The target was the putative transposase YdaD from Treponema, possibly a single domain of it: MCRIIEEYGKERAAEARKIALAEGLKRGLKNGIKRGVQETAIANAKNLLSLNKLSEKEIADCCSLPLEQVLALKEELEREAAGVTK

The starting binder was a nanobody (VHH): EVQLVESGGGLVQPGGSLRLSCAASGGTFSGYLMGWFRQAPGKEREFVAAINWLSGGTAYADSVKGRFTISADNSKNTAYLQMNSLKPEDTAVYYCAKFRLRPGFDWGQGTLVTVSS

Computed backbone of the complex, before any changes:
């Protein structure tokens, strides 16, 4: 009786662990895709900013980023350029 | 490895229209920008238009706004540039480009557009 209950408990724990692992992998993939989309949008905006042909608002709309974020990226690129010229 | 093949260039009279195509293969990602640049003889390559492959958002150089339209067909992995009201100053080799995640671009080989009477 006790050994049978203990074996059932181990089997249920193994099933629960397998289910939890699969759900963890699904969440990890979803979060990885979301980060990848964000990083791609930032790279797109930096490339467009470097052309010096487009307004920050146009760049924000094209890249689906907040205008404030594009302005911050522009300042970052300008600081990097100033540091290189020094 | 990304490959970009442009087509649709040719000789056209001022006021005419052309449609350029850029077939993309070899690892296209939906979040990237695709675009068109052009280079006239003796000049630097200049930006013309870009499209966000995912959102459909676009950007245009001031010199082509209202005349050129960039679009994409995700089912064919192809970007298009519709060029209307063409002028002699639009004469150039037109390059399709994929914007990289690092600075820089993947380039096609180019297609020549000549606008002349």
């Amino acid at each position: 009786m006790c050994r049978i209950i203990e074996e059932y408990g181990k089997e249920r724990a193994a099933e629960a662990r397998k289910i939890a692992l699969a759900e963890g992998l699904k969440r990890g993939l979803k979060n990885g895709i979301k980060r990848g989309v964000q990083e791609t949008a930032i790279a797109n905006a930096k490339n467009l900013l470097s052309l010096n042909k487009l307004s920050e608002k146009e760049i924000a709309d094209c890249c689906s980023l907040p205008l404030e974020q594009v302005l911050a990226l522009k300042e970052e690129l300008e600081r990097e350029a100033a540091g290189v010229t020094k | 490895e990304v490959q970009l093949v442009e087509s649709g260039g040719g000789l056209v009279q001022p006021g005419g229209s052309l449609r350029l195509s850029c077939a993309a293969s070899g690892g296209t990602f939906s979040g990237y920008l695709m675009g068109w640049f052009r280079q006239a003889p003796g000049k630097e390559r200049e930006f013309v238009a870009a499209i966000n492959w995912l959102s459909g958002g676009t950007a245009y150089a001031d010199s082509v706004k209202g005349r050129f339209t960039i679009s994409a067909d995700n089912s064919k992995n192809t970007a298009y540039l519709q060029m209307n009201s063409l002028k002699p100053e639009d004469t150039a080799v037109y390059y399709c480009a994929k914007f990289r995640l690092r600075p820089g671009f993947d380039w096609g080989q180019g297609t020549l557009v000549t606008v002349s009477s």

The site combined a helical stretch of the target, running through Thr40, Ala43, Asn44, Asn47, Leu48 and Leu51, with the loop residue Leu54 and the helical residues Glu58 and Cys62. Numbering is sequential along each chain and follows no antibody scheme. Every structure and outcome described here came from computation, and none from an experiment.

At the start, CDR1 met target Asn44 and Leu48, while CDR2 reached target Leu54 and Cys62. CDR3 lay against target Thr40, Ala43, Asn47 and Leu48. From the binder's framework, Phe37 and Phe47 covered target Leu51, and Lys65 formed a salt bridge with target Glu58. Each mutant was made from, and compared with, the best design up to that point, called the baseline.

The mutant p.Ser55Tyr + p.Gly57Tyr was computed to be strongly unfavorable. Both small CDR2 residues had grazed target Cys62, and Ser55 also reached target Ser64. With the tyrosines in place, the binder could not be positioned reliably. Two aromatic rings may have been too bulky for this edge of the site, although their effects were not separated.

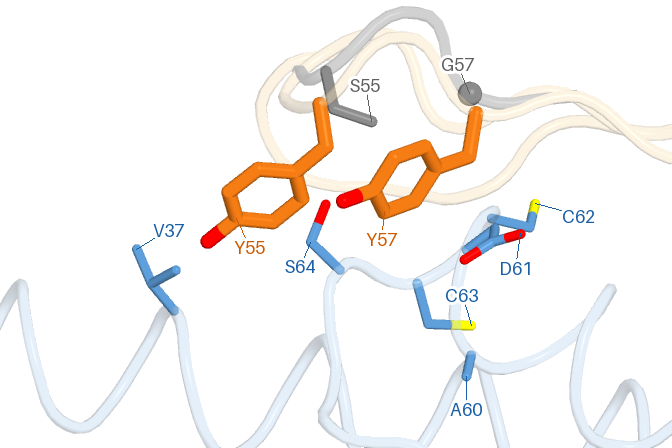
The changes p.Ser55Tyr + p.Gly57Tyr on the baseline pose, with old side chains gray, new ones orange and target residues, including Cys62 and Ser64, blue. Throughout, dashed lines are the polar contacts of just the one model drawn; some don't hold up in repeat predictions, and the text doesn't count them.

For p.Leu33Val, the computed effect was strongly unfavorable. Leu33 in CDR1 had rested on target Asn44 and Leu48, whereas the valine mutant had no dependable binding geometry. Valine is hydrophobic too, but it is shorter and branches next to the backbone, so it may have fitted poorly among otherwise unchanged neighbors.

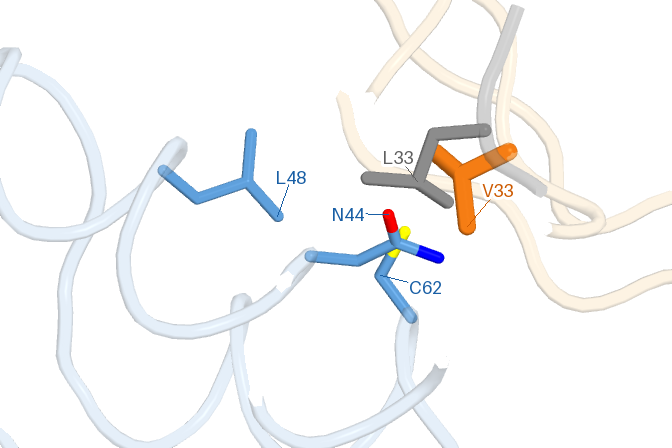
The change p.Leu33Val beside target Asn44, Leu48 and Cys62.

The change p.Gly31Ser was computed to be unfavorable. The backbone of Gly31 in CDR1 had formed a hydrogen bond with target Asn44, and the mutant's placement was too uncertain to show the fate of that bond. Glycine allows backbone angles that are costly for serine, which offered one possible explanation. The starting design remained the baseline.

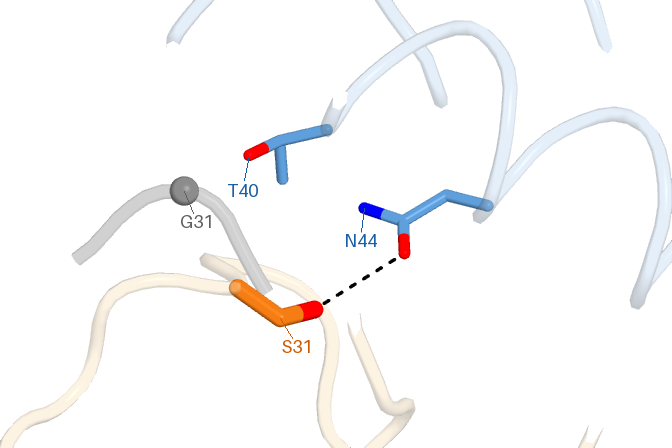
The change p.Gly31Ser with target Thr40 and Asn44.

Together, p.Leu33Ala + p.Asn52Met were computed to be favorable and became the baseline. Binder Ala33 kept the contact with target Asn44 but gave up Leu48. In CDR2, Asn52 had hydrogen-bonded to the backbone of target Cys62; Met52 instead laid its flexible, nonpolar chain against target Asn44, Cys62 and Cys63. The smaller alanine may have made room for it, though neither change was tested alone.

Elsewhere, binder Phe99 gained contact with target Asn44, and binder Gly104 gained a backbone hydrogen bond to target Asn47. Binder Leu101 lost its packing against target Ala43, and binder Asp62 came near the like charge of target Glu58.

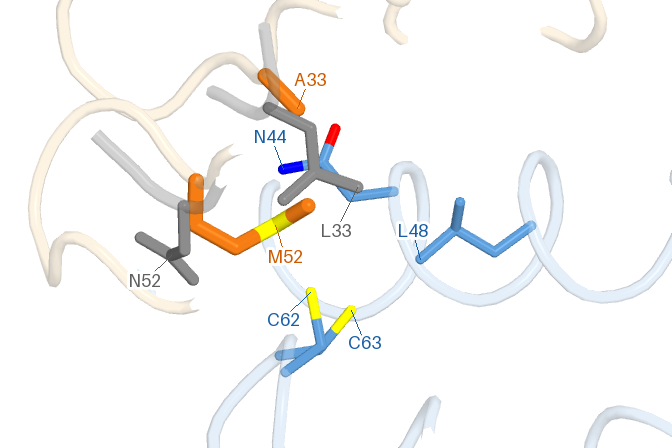
The changes p.Leu33Ala + p.Asn52Met among target Asn44, Leu48, Cys62 and Cys63.

An unfavorable effect was computed for p.Met52Asn + p.Arg102Asp. The restored asparagine only skimmed target Asn44, Cys62 and Cys63, where methionine had packed. In CDR3, Arg102 had lightly touched target Asn47, and aspartate found no lasting partner. The lost packing was a plausible cause, but the charge reversal could also have contributed.

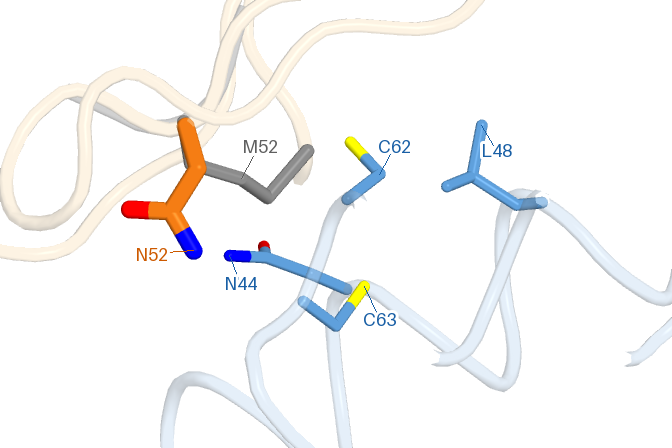
The change p.Met52Asn facing target Asn44, Leu48, Cys62 and Cys63.

The pair p.Tyr32Asp + p.Gly104Glu was computed to be unfavorable. Binder Tyr32 had brushed target Thr40 and Asn44, while aspartate held no steady contact. Binder Glu104 stayed just within reach of target Asn47 but lacked glycine's backbone hydrogen bond, and binder Leu101 lost its packing against target Thr40. Carboxylates are costly to remove from water, and this uncharged patch probably offered little in return.

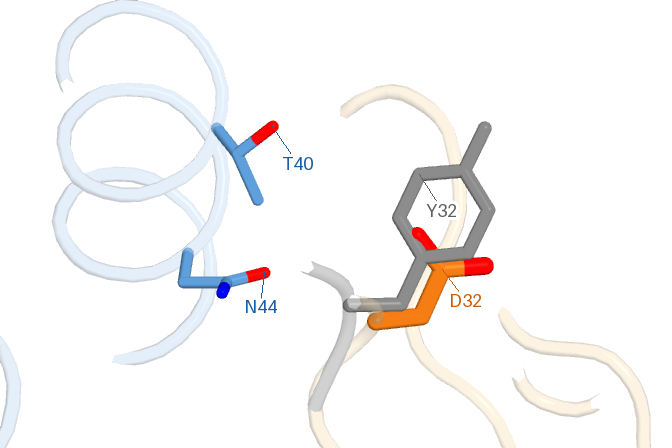
The change p.Tyr32Asp near target Thr40 and Asn44.

With p.Phe99Asp, the computed outcome was strongly unfavorable. The CDR3 phenylalanine had spanned target Asn44, Asn47 and Leu48, and no trustworthy complex emerged without it. An aromatic ring can lie against both amide groups and a leucine side chain, a role for which a short, charged residue seemed ill suited.

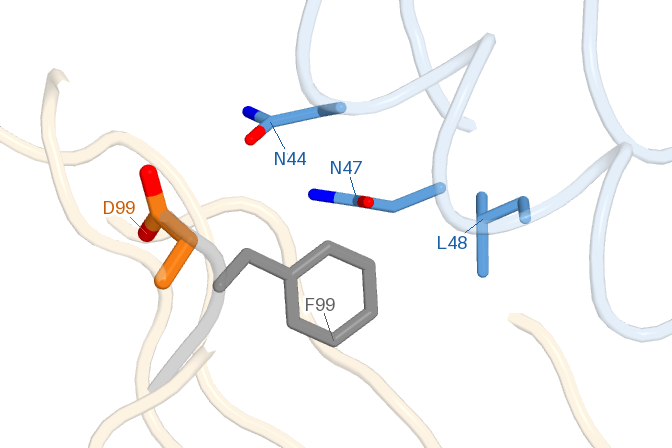
The change p.Phe99Asp on the baseline pose, with target Asn44, Asn47 and Leu48.

The single change p.Gly57Phe was computed to be strongly unfavorable. Gly57 in CDR2 had made only marginal contact with target Cys62, yet its replacement left the binding mode unresolved. Taken with the earlier tyrosine pair, this suggested that the position lacked room for a ring or needed glycine's backbone freedom. A lightly engaged residue was not necessarily free to vary.

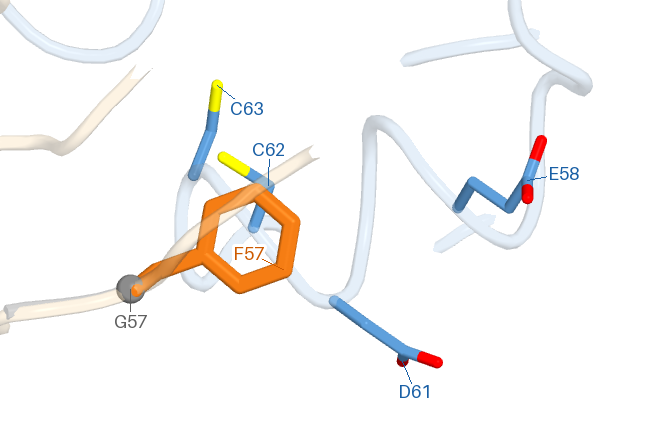
The change p.Gly57Phe on the baseline pose, with target Glu58, Asp61, Cys62 and Cys63.

A strongly unfavorable result was computed for p.Phe105Ala. The ring of Phe105 in CDR3 had covered target Asn47 and Leu51, about one helical turn apart, and the alanine mutant could not be placed with confidence. A methyl group presumably could not bridge that distance, even though it kept the position nonpolar.

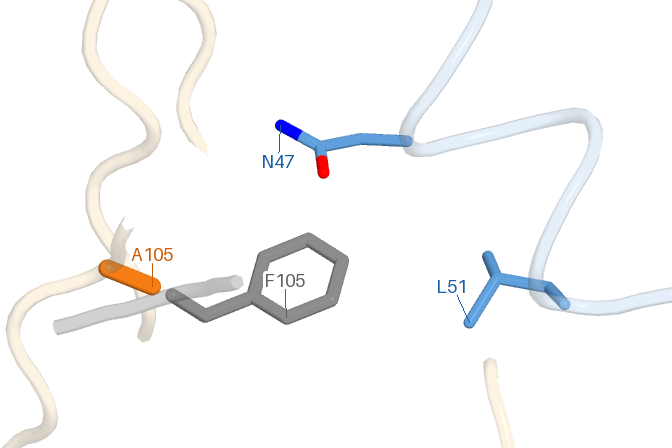
The change p.Phe105Ala on the baseline pose, beside target Asn47 and Leu51.

The mutant p.Phe99Asp + p.Pro103Asn was computed to be strongly unfavorable. It removed the ring that lay across target Asn44, Asn47 and Leu48, along with a proline at the fringe of target Asn47, and yielded no reliable complex. Because p.Phe99Asp alone had done likewise, little could be learned about binder Asn103 except that it brought no rescue.

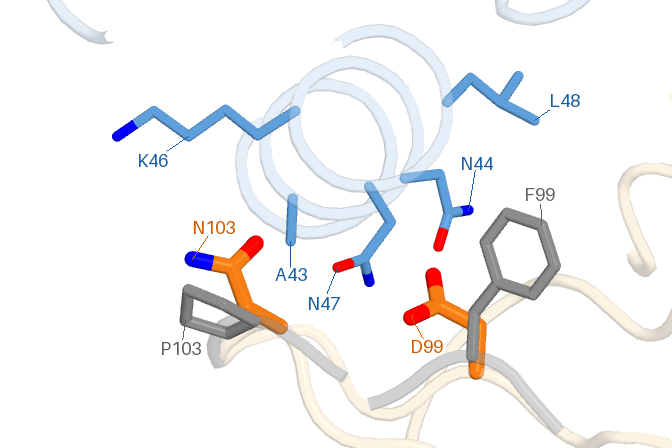
The changes p.Phe99Asp + p.Pro103Asn on the baseline pose, with target Ala43, Asn44, Lys46, Asn47 and Leu48.

The change p.Leu101Pro was computed to be favorable and was carried forward. Leu101 in CDR3 had packed against target Thr40, whereas proline merely grazed target Ala43. The gains appeared elsewhere: binder Tyr32 settled on target Ala43, binder Ala33 made a backbone hydrogen bond to target Asn44, and framework Phe47 reached target Leu48. Binder Ala59 lost its contact with target Leu54. Proline restricts the backbone, so it may have shaped CDR3 in a way that seated the rest of the binder better.

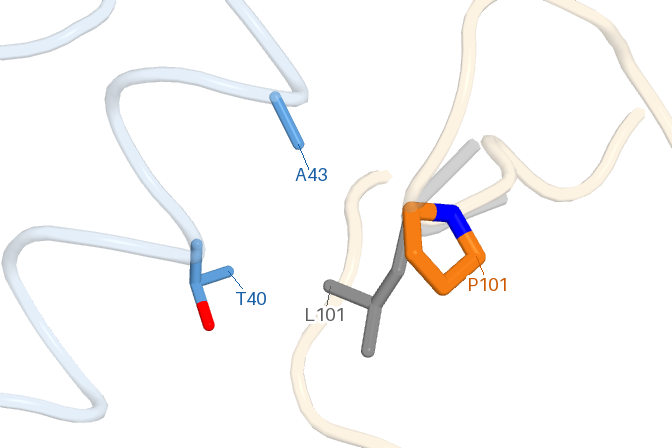
The change p.Leu101Pro next to target Thr40 and Ala43.

For p.Phe99Tyr + p.Phe105Asp, the computed effect was strongly unfavorable. Between them, the two phenylalanines had covered target Asn44, Asn47, Leu48 and Leu51, and the mutant had no well-defined placement. Loss of the ring at binder position 105 could have sufficed, given the alanine result, so tolerance of tyrosine at position 99 remained unknown.

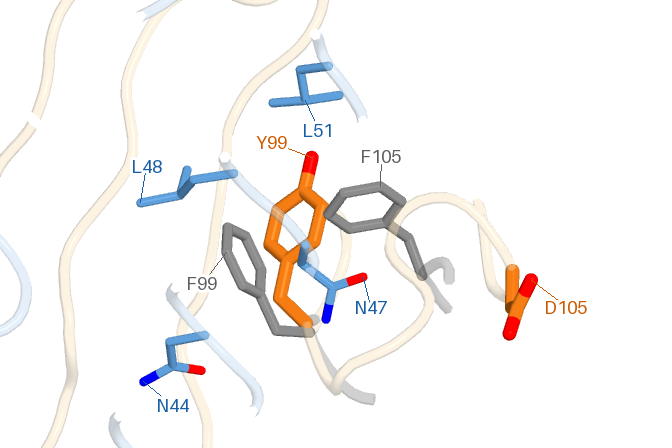
The changes p.Phe99Tyr + p.Phe105Asp on the baseline pose, with target Asn44, Asn47, Leu48 and Leu51.

The change p.Arg102Thr was computed to be essentially neutral, and the baseline stood. Arginine and threonine each made only glancing contact with target Asn47, while binder Ala33 lost its packing against target Asn44. In this background, the long, positive side chain appeared dispensable.

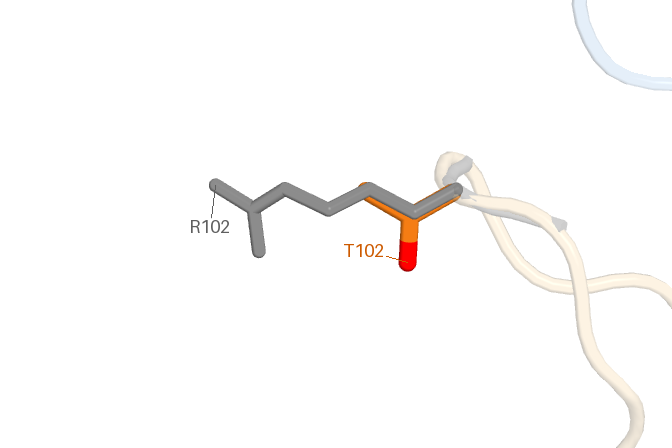
The change p.Arg102Thr, with no target residue near enough to be drawn.

Little difference was computed for p.Ser55Arg + p.Gly104Ala, and neither change was kept. Binder position 55 exchanged a faint contact with target Cys62 for faint ones with target Val37 and Ser64. Binder Ala104 preserved the backbone hydrogen bond to target Asn47, which therefore did not require glycine. Binder Ala59 regained target Leu54, while the binder's own Leu54 lost its packing against target Thr40, shifts that may have offset each other.

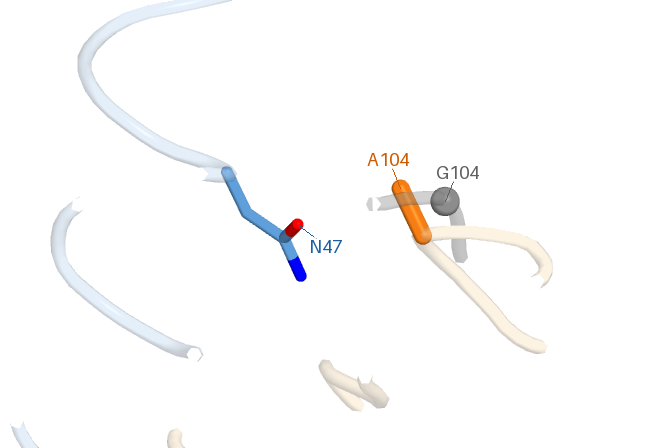
The change p.Gly104Ala beside target Asn47.

The mutant p.Leu54Phe was computed to be about neutral and was not adopted. At this CDR2 position, leucine and phenylalanine both rested on target Val37 and Thr40. The methyl groups of those target residues apparently suited either hydrophobic partner, with nothing further gained from the ring.

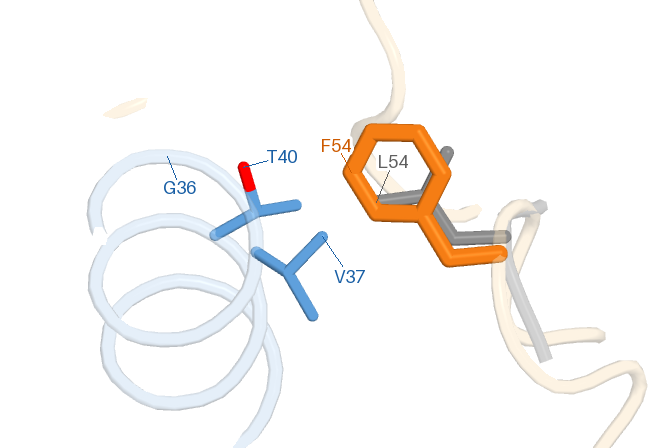
The binder change p.Leu54Phe with target Gly36, Val37 and Thr40.

The combination p.Ala59Val + p.Gly104Phe was computed to be favorable and became the baseline. Ala59 in CDR2 had packed only against target Cys62; valine extended this to target Leu48 and Leu54, a hydrophobic patch suited to its branched side chain. In CDR3, Phe104 traded glycine's backbone hydrogen bond for packing across target Lys46, Asn47 and Ser50. Binder Phe105 now made a backbone hydrogen bond to target Asn47, and binder Arg102 formed a salt bridge with target Glu80. Broader packing probably helped, but the share of each change was unknown.

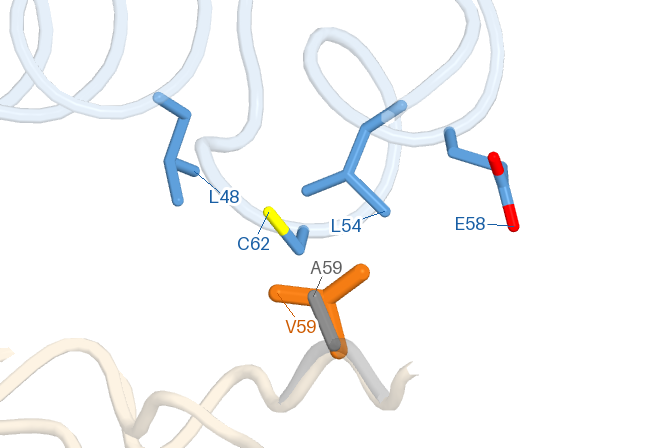
The change p.Ala59Val among target Leu48, Leu54, Glu58 and Cys62.

With p.Leu54Pro, the computed outcome was unfavorable. The CDR2 leucine had lain against target Val37 and Thr40, whereas proline kept no stable contact, and binder Phe105 lost its backbone hydrogen bond to target Asn47. Since phenylalanine had been tolerated, the position seemed to need a hydrophobic side chain with enough reach, although proline may also have distorted the loop.

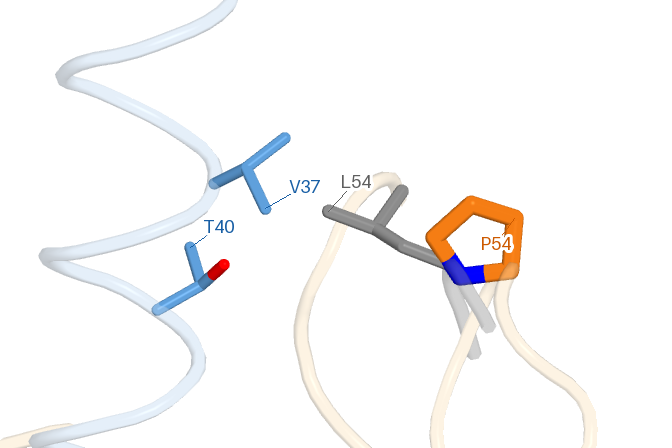
The binder change p.Leu54Pro opposite target Val37 and Thr40.

The best design carried p.Leu33Ala + p.Asn52Met + p.Ala59Val + p.Leu101Pro + p.Gly104Phe. It was computed to be far more favorable than the start, and its interface was predicted with confidence.

Its sequence was: EVQLVESGGGLVQPGGSLRLSCAASGGTFSGYAMGWFRQAPGKEREFVAAIMWLSGGTVYADSVKGRFTISADNSKNTAYLQMNSLKPEDTAVYYCAKFRPRPFFDWGQGTLVTVSS

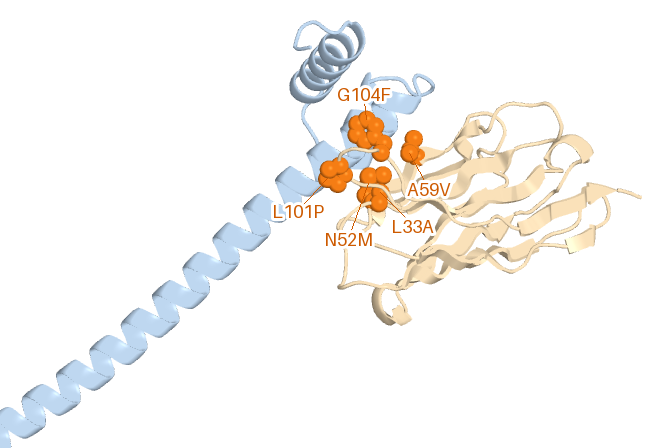
The whole final complex, with the target pale blue, the binder pale orange and side chains that differ from the start as orange spheres.

Overall, the predictions favored aromatic cover of the target helix from Asn44 to Leu51. Binder Phe99 and Phe105 were central to it, joined by Phe104 and the framework residues Phe37 and Phe47. The target's asparagines were also met by backbone hydrogen bonds, Asn44 by binder Ala33 and Asn47 by binder Arg100 and Phe105. Proline was preferred to leucine at binder position 101, apparently for loop shape, and accompanied the packing of binder Tyr32 against target Ala43.

Around this core, the predictions favored nonpolar binder side chains: methionine at 52, paired with alanine at 33, for target Asn44, Cys62 and Cys63; leucine or phenylalanine at 54 for target Val37 and Thr40; and valine at 59, introduced with Phe104, for target Leu48, Leu54 and Cys62. Binder Lys65 and Arg102 made modelled salt bridges with target Glu58 and Glu80, respectively, though their worth was not isolated. The predictions argued against removing the rings at binder positions 99 and 105, and against an aromatic residue at 57, serine at 31, proline at 54 and, in the starting background, valine at 33. Every mutant that added an acidic residue to CDR1 or CDR3 was also computed to be unfavorable, although only aspartate at 99 was tested alone.